The target was a DUF3718 domain-containing protein from unclassified Aliiglaciecola.

Target sequence: MIRKLFIILTFVMINVFYASNAKGDINTALNSLCAIVASDDYSNLQQKLTEMRTQYRLKLQHYYDGISCGGQSLIRTALLNEAHHTAQLLMKNLPKSKLTAPERDGKTLRQWINEKNLMGTPSSDVLSNQL

Starting nanobody: EVQLVESGGGLVQPGGSLRLSCVGSGRFSSIISSGWYRQAPGQEPEFLARIFSSGRTKYADSVKGRFTISRDLAKSTVYLQMDYLKPEDTAVYYCNAFDRETLEFAWGQGTQVTVSS

Structure prediction before any mutation:
């Protein structure tokens, strides 16, 4: 009776820990993306995007709008840092309809690039190449 | 939080060289990347070079081969070595840094570079 009760408590604790760990791991993974993107760390970004897809069953389009890096989207953060390898990887992992749609501030990436005077720079070229 | 001060600007003849310094204070160890920009009067700011925490560098095509970004982490300093200077390089030069903790850029006040013909 005590041994069976201990096994049941261990199983419940494992399941609660597993569920909490999975949810906690997703938040930890999401919180690291701003720094990874800003540092132009392509391989680490690719690893994190794969982790989100395989462990959490989330594609970038499912969480992209929920991430803010000092008030900026992931792609805007990359472009502000001249982090064009991570910018390109992010754009490649989003549907084209997402790349042309307004972001949270109501501006498209194209409109925002124009307002930041980035037209005719590699940042503008990266977006154009993905559309 | 992080404060940046540029120095090393001045007057130089075409074909000459200058080395700009960007000294950081505060939590410089939290900086993800640092970069150099310039702005001439009546013109848009122009990206020149960036160095990431990994040590990897990136350059604008307009300065590739003439400008070199580097850093000394012990001195909390980022450098821009500028060689073969041209009158078109005349501008105010700014450094910035992207802080991992705040997720914001810190900017220096700028240093004037004048290349006289």
């Amino acid at each position: 009776m005590i041994r069976k009760l201990f096994i049941i408590l261990t199983f419940v604790m494992i399941n609660v820990f597993y569920a909490s760990n999975a949810k906690g791991d997703i938040n930890t993974a999401l919180n690291s993306l701003c720094a990874i993107v800003a540092s132009d760390d392509y391989s680490n970004l690719q690893q994190k995007l794969t982790e989100m897809r395989t462990q959490y069953r989330l594609k970038l389009q499912h969480y992209y709008d929920g991430i803010s890096c000092g008030g900026q989207s992931l792609i805007r953060t990359a472009l502000l840092n001249e982090a064009h390898h991570t910018a390109q990887l992010l754009m490649k992992n989003l549907p084209k309809s997402k790349l042309t749609a307004p972001e949270r501030d109501g501006k498209t990436l194209r409109q925002w690039i124009n307002e930041k005077n980035l037209m005719g720079t590699p940042s503008s070229d990266v977006l154009s190449n993905q559309l | 939080e992080v404060q940046l001060v540029e120095s090393g600007g001045g007057l130089v003849q075409p074909g000459g060289s200058l080395r700009l310094s960007c000294v950081g204070s505060g939590r410089f160890s939290s900086i993800i990347s640092s970069g150099w920009y310039r702005q001439a009067p009546g013109q848009e700011p122009e990206f020149l070079a960036r160095i990431f925490s990994s040590g990897r560098t990136k350059y604008a095509d307009s300065v590739k081969g003439r400008f070199t970004i580097s850093r000394d982490l012990a001195k909390s300093t980022v450098y821009l070595q500028m060689d073969y200077l041209k009158p078109e390089d005349t501008a105010v030069y700014y450094c910035n840094a992207f802080d991992r903790e705040t997720l914001e850029f810190a900017w220096g006040q700028g240093t004037q570079v004048t290349v006289s013909s």

All structures and binding effects here are computed predictions, and experiments might show something different.

The first candidate carried F98→Q in the nanobody's CDR3, where the phenylalanine lay against target A38, T77 and N81. The result was a large predicted loss relative to the starting design. No reliable binding pose emerged, suggesting that a flexible, polar amide could not replace the ring's packing against the target's helices.

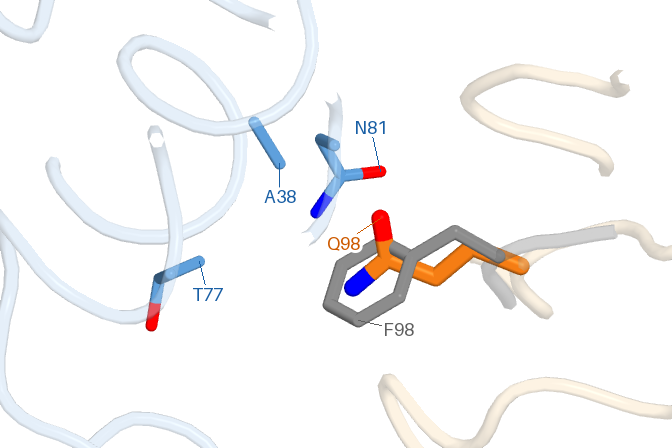
F98→Q overlaid on the earlier pose, with the old side chain in gray, the new one in orange, and target A38, T77 and N81 in blue. In every panel, a dashed line is a polar contact in that particular model; some don't hold up in repeat predictions, and the text doesn't count them.

R50→T changed a CDR2 arginine that rested against target N81. This candidate was predicted to bind much more weakly. Its placement was uncertain, but threonine was probably too short to reach N81.

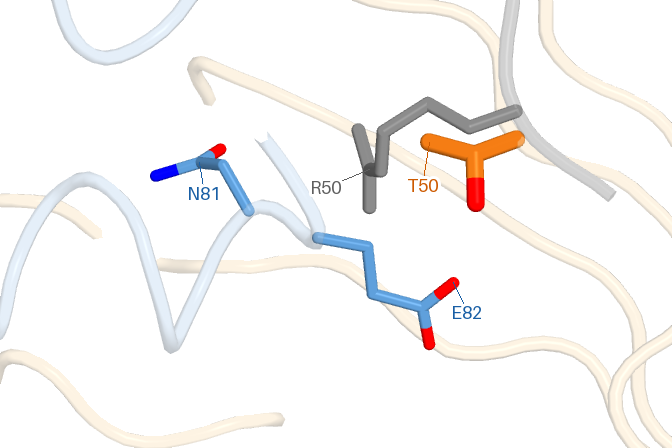
R50→T beside target N81 and E82.

Also in CDR2, F52→R replaced a ring that contacted target S39, D40 and A83. The mutation was predicted to be strongly deleterious, and the new contacts could not be assigned. Any attraction to D40 apparently failed to make up for the lost ring.

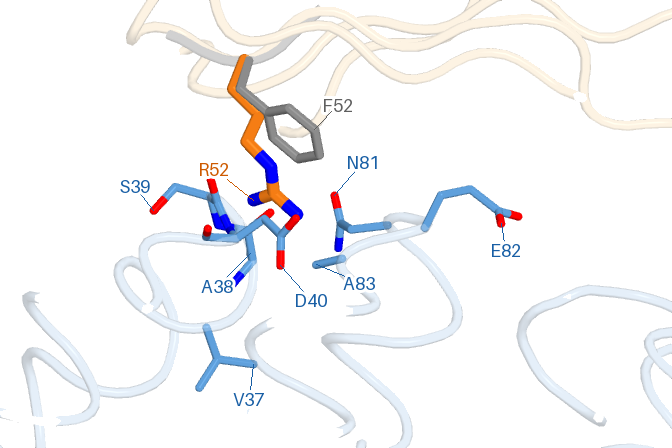
F52→R overlaid on the earlier pose, near target S39, D40 and A83.

R100→Y altered a CDR3 residue that only grazed target A35. It gave a far poorer predicted binder with no dependable pose. So light an original contact did not explain the size of the effect.

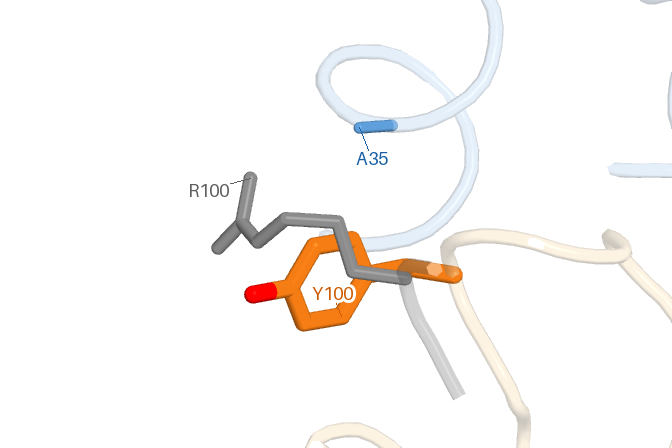
R100→Y beside target A35.

In CDR1, S33→N exchanged a serine that hydrogen-bonded to target N81. A large predicted loss followed, and the complex could not be modelled reliably. Asparagine can also form hydrogen bonds, so its extra size or different geometry may have been the problem.

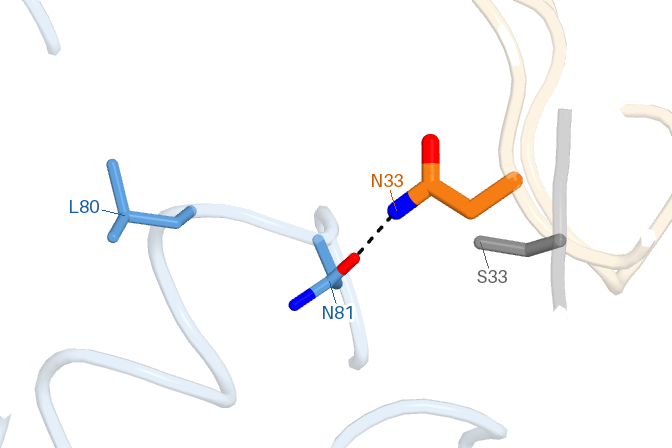
S33→N with target L80 and N81.

F105→T replaced the CDR3 ring lying against target L80 and N81. Predicted binding fell sharply. The pose was unresolved, but threonine plausibly offered too little nonpolar surface to cover L80.

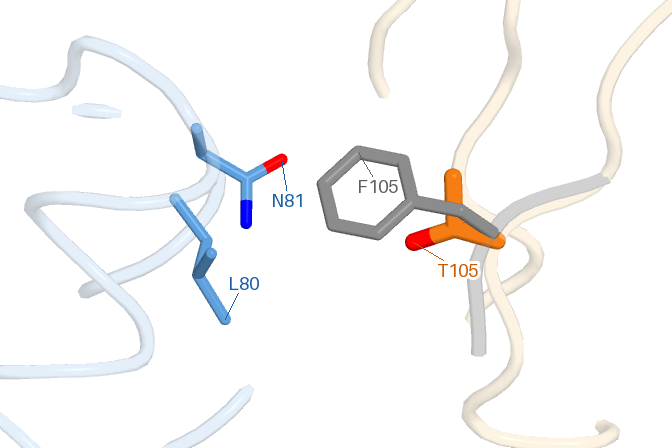
F105→T overlaid on the earlier pose, beside target L80 and N81.

L103→I swapped the CDR3 leucine touching target C34 and C69 for its isomer. This was predicted to be highly deleterious, leaving no trustworthy pose. Since size and hydrophobicity hardly changed, shape was the likely cause: isoleucine branches closer to the backbone.

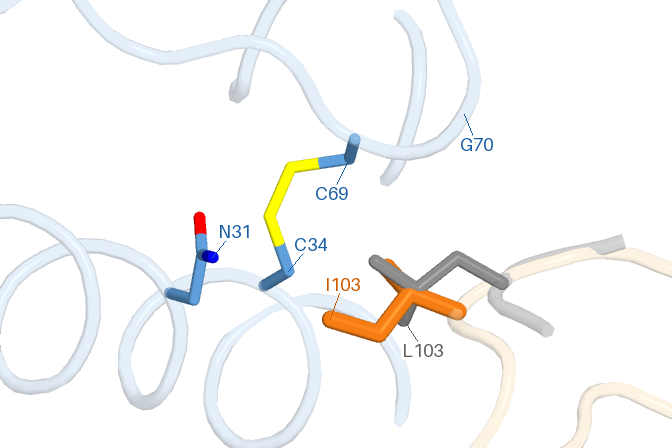
L103→I near target N31, C34, C69 and G70.

R50→K returned to the CDR2 arginine next to target N81. The candidate was a poorer predicted binder than the starting design. Lysine still reached N81 and also touched target E82. A long, positive side chain seemed to preserve more than threonine had, though lysine lacks arginine's flat, hydrogen-bonding guanidinium group.

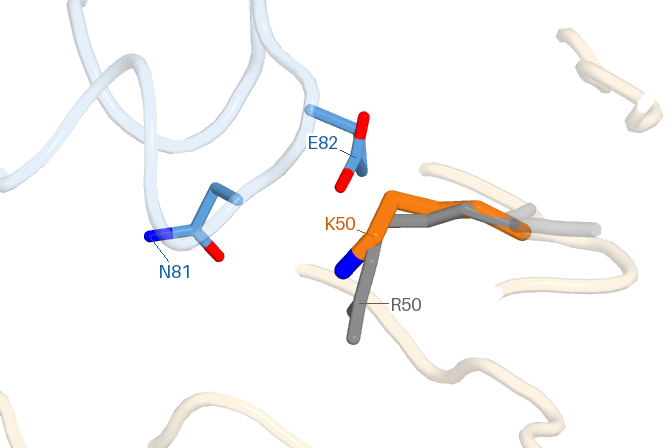
R50→K beside target N81 and E82.

K58→A trimmed a CDR2 lysine that leaned on target H84 and hydrogen-bonded to it. The predicted loss was large, and the binding mode became unclear. Alanine presumably had too little reach, and its side chain cannot form a hydrogen bond.

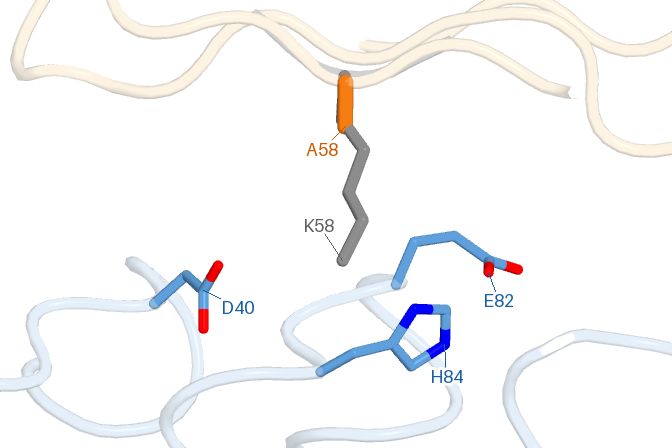
K58→A overlaid on the earlier pose, with target D40, E82 and H84.

F52→H put a different ring at the CDR2 position facing target S39, D40 and A83. Much weaker binding was predicted, with no convincing pose. Together with the arginine result, this suggested a need for phenylalanine's nonpolar surface, which the smaller, more polar histidine could not supply.

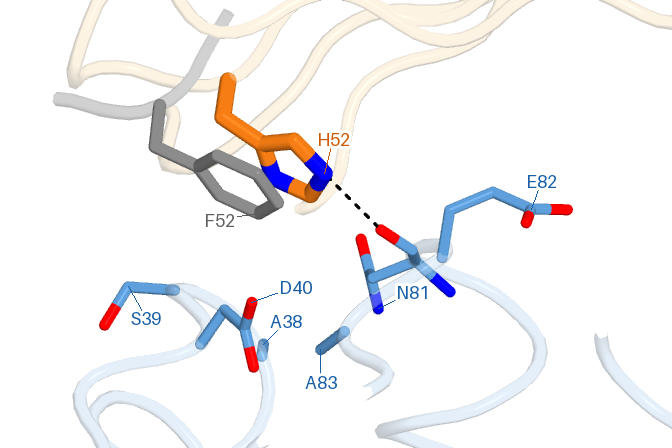
F52→H near target S39, D40 and A83.

S33→R introduced a long, charged side chain where the CDR1 serine bonded to target N81. It was predicted to be strongly deleterious. The contacts were uncertain, but crowding near N81 was a plausible cause.

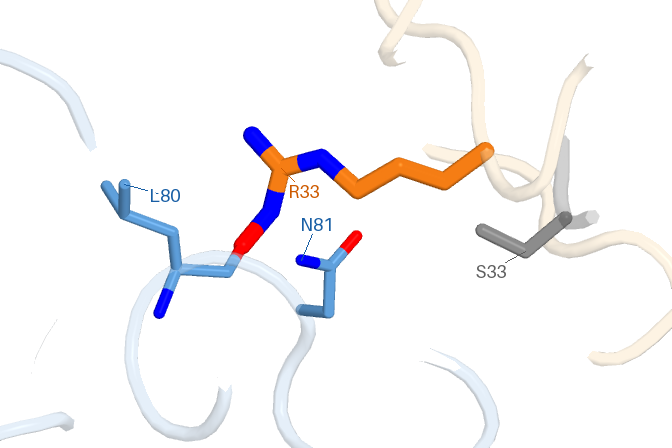
S33→R with target L80 and N81.

With K58→N, a neutral amide replaced the CDR2 lysine bonded to target H84. This made a far poorer predicted binder that could not be placed with confidence. Polarity alone appeared insufficient, since asparagine, like alanine, gave up lysine's length and charge.

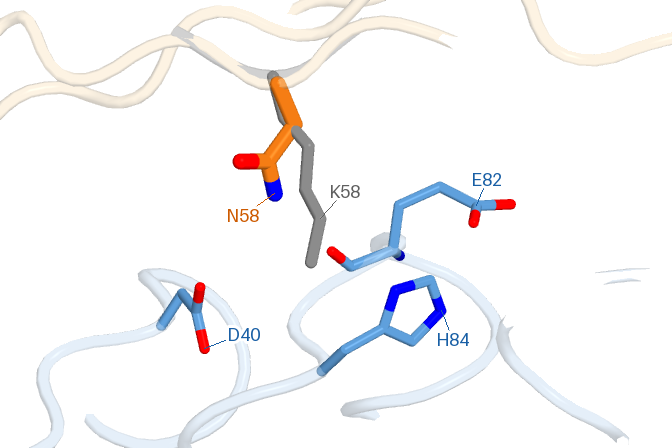
K58→N overlaid on the earlier pose, with target D40, E82 and H84.

S33→Y kept a hydroxyl at the CDR1 position bonded to target N81, but moved it to the end of a ring. The outcome was a large predicted loss without a well-defined pose. All three replacements were bigger than serine, which pointed to limited room at this site.

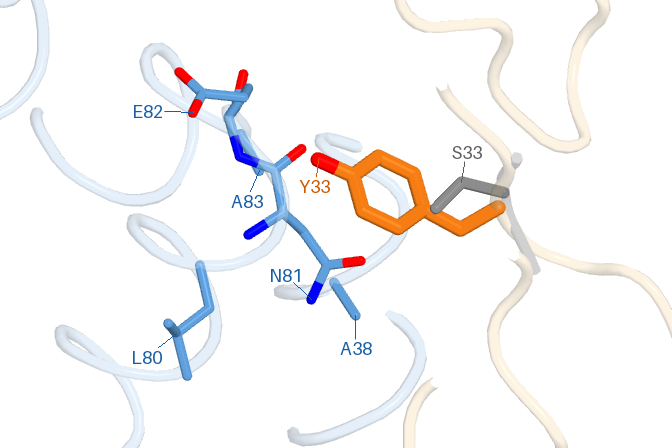
S33→Y overlaid on the earlier pose, near target A38, L80 and N81.

R56→H changed a CDR2 arginine that lay against target D40 and formed a salt bridge with it. The mutation was predicted to be beneficial, and this candidate replaced the starting design as the running best. Histidine only brushed D40, so the contacts did not explain the gain. One possibility is that the salt bridge was worth little after the cost of desolvating and immobilizing arginine.

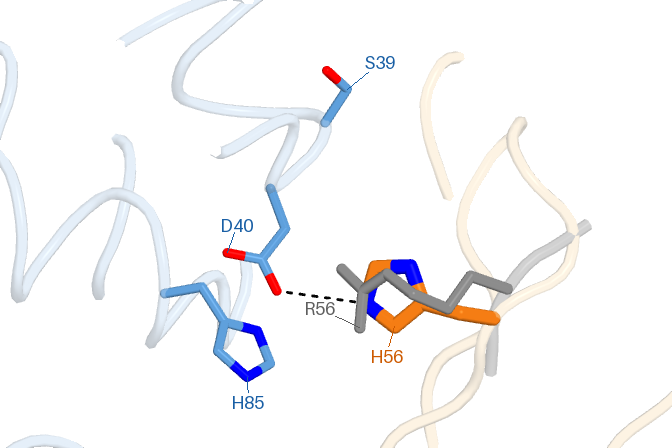
R56→H with target S39, D40 and H85.

On that background, I32→V shortened a CDR1 residue that touched target A35, A38 and S39. The candidate was predicted to bind more tightly and became the running best, carrying both mutations. Valine kept the A38 and S39 contacts but lost A35. Meanwhile, nanobody R50 gained hydrogen bonds to target N81, including its backbone, and a contact with E82. The smaller side chain may have let the nanobody settle into a better position for these interactions.

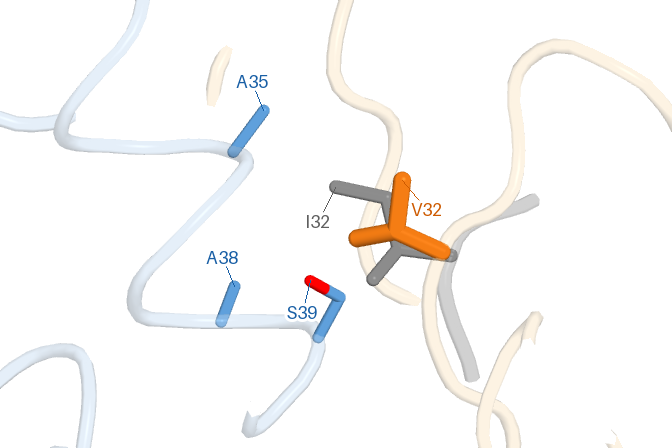
I32→V beside target A35, A38 and S39.

L103→R, added to the double mutant, put a charge at the CDR3 position touching target C34 and C69. It brought a large predicted loss and was not kept. R103 still touched C69, hydrogen-bonded to target N31 and made a backbone-to-backbone hydrogen bond with target G70, but it lost C34. Elsewhere, nanobody R50 lost a hydrogen bond to N81 and its contact with E82, while F98 no longer touched N81. The new polar bonds apparently did not compensate for losing leucine's fit and disturbing the wider interface.

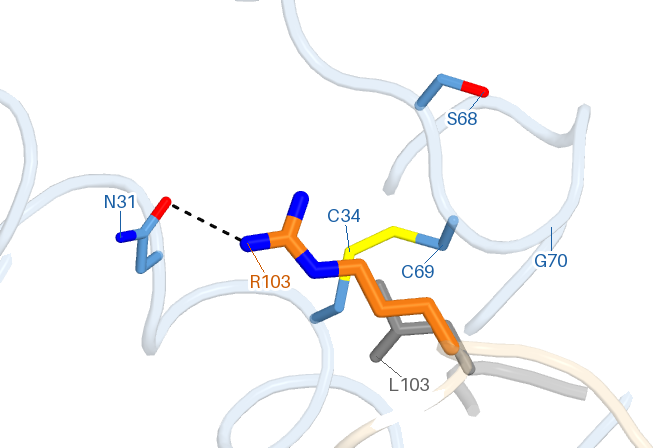
L103→R near target N31, C34, C69 and G70.

The best design overall combined I32→V and R56→H. It was a far better predicted binder than the starting nanobody, although confidence in its modelled interface was only moderate.

Final sequence: EVQLVESGGGLVQPGGSLRLSCVGSGRFSSIVSSGWYRQAPGQEPEFLARIFSSGHTKYADSVKGRFTISRDLAKSTVYLQMDYLKPEDTAVYYCNAFDRETLEFAWGQGTQVTVSS

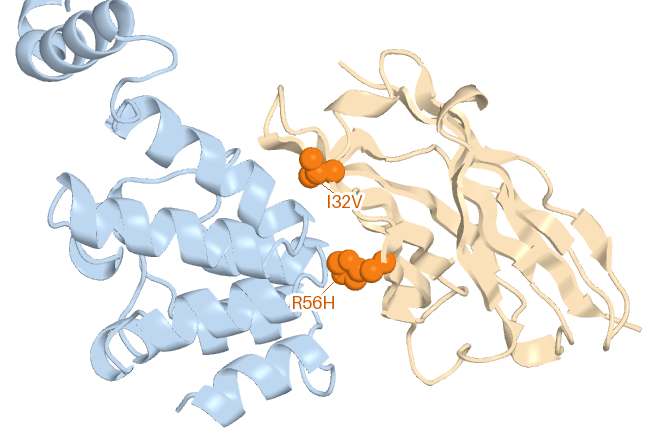
The final complex, with the target in pale blue, the nanobody in pale orange, and the mutated side chains V32 and H56 as orange spheres.

For this target, the predictions favored a binder that surrounded N81, with hydrogen bonds from a small S33 and a long R50, and aromatic packing from F98 and F105. They also favored phenylalanine at binder position 52 against target S39, D40 and A83, leucine at 103 against C34 and C69, and lysine at 58 to reach H84 and the E82 backbone. Arginine was preferred to tyrosine at 100, beside target A35. Framework residues E44 and F47 contacted target N117 and E82, respectively, but were never varied.

The predicted gains came from somewhat smaller side chains: valine at 32 against target A38 and S39, and histidine at 56, which hydrogen-bonded to D40 in the final model. The predictions argued against enlarging S33, shortening R50 or K58, replacing F52, F98 or F105 with polar residues, and changing the branching or charge of L103.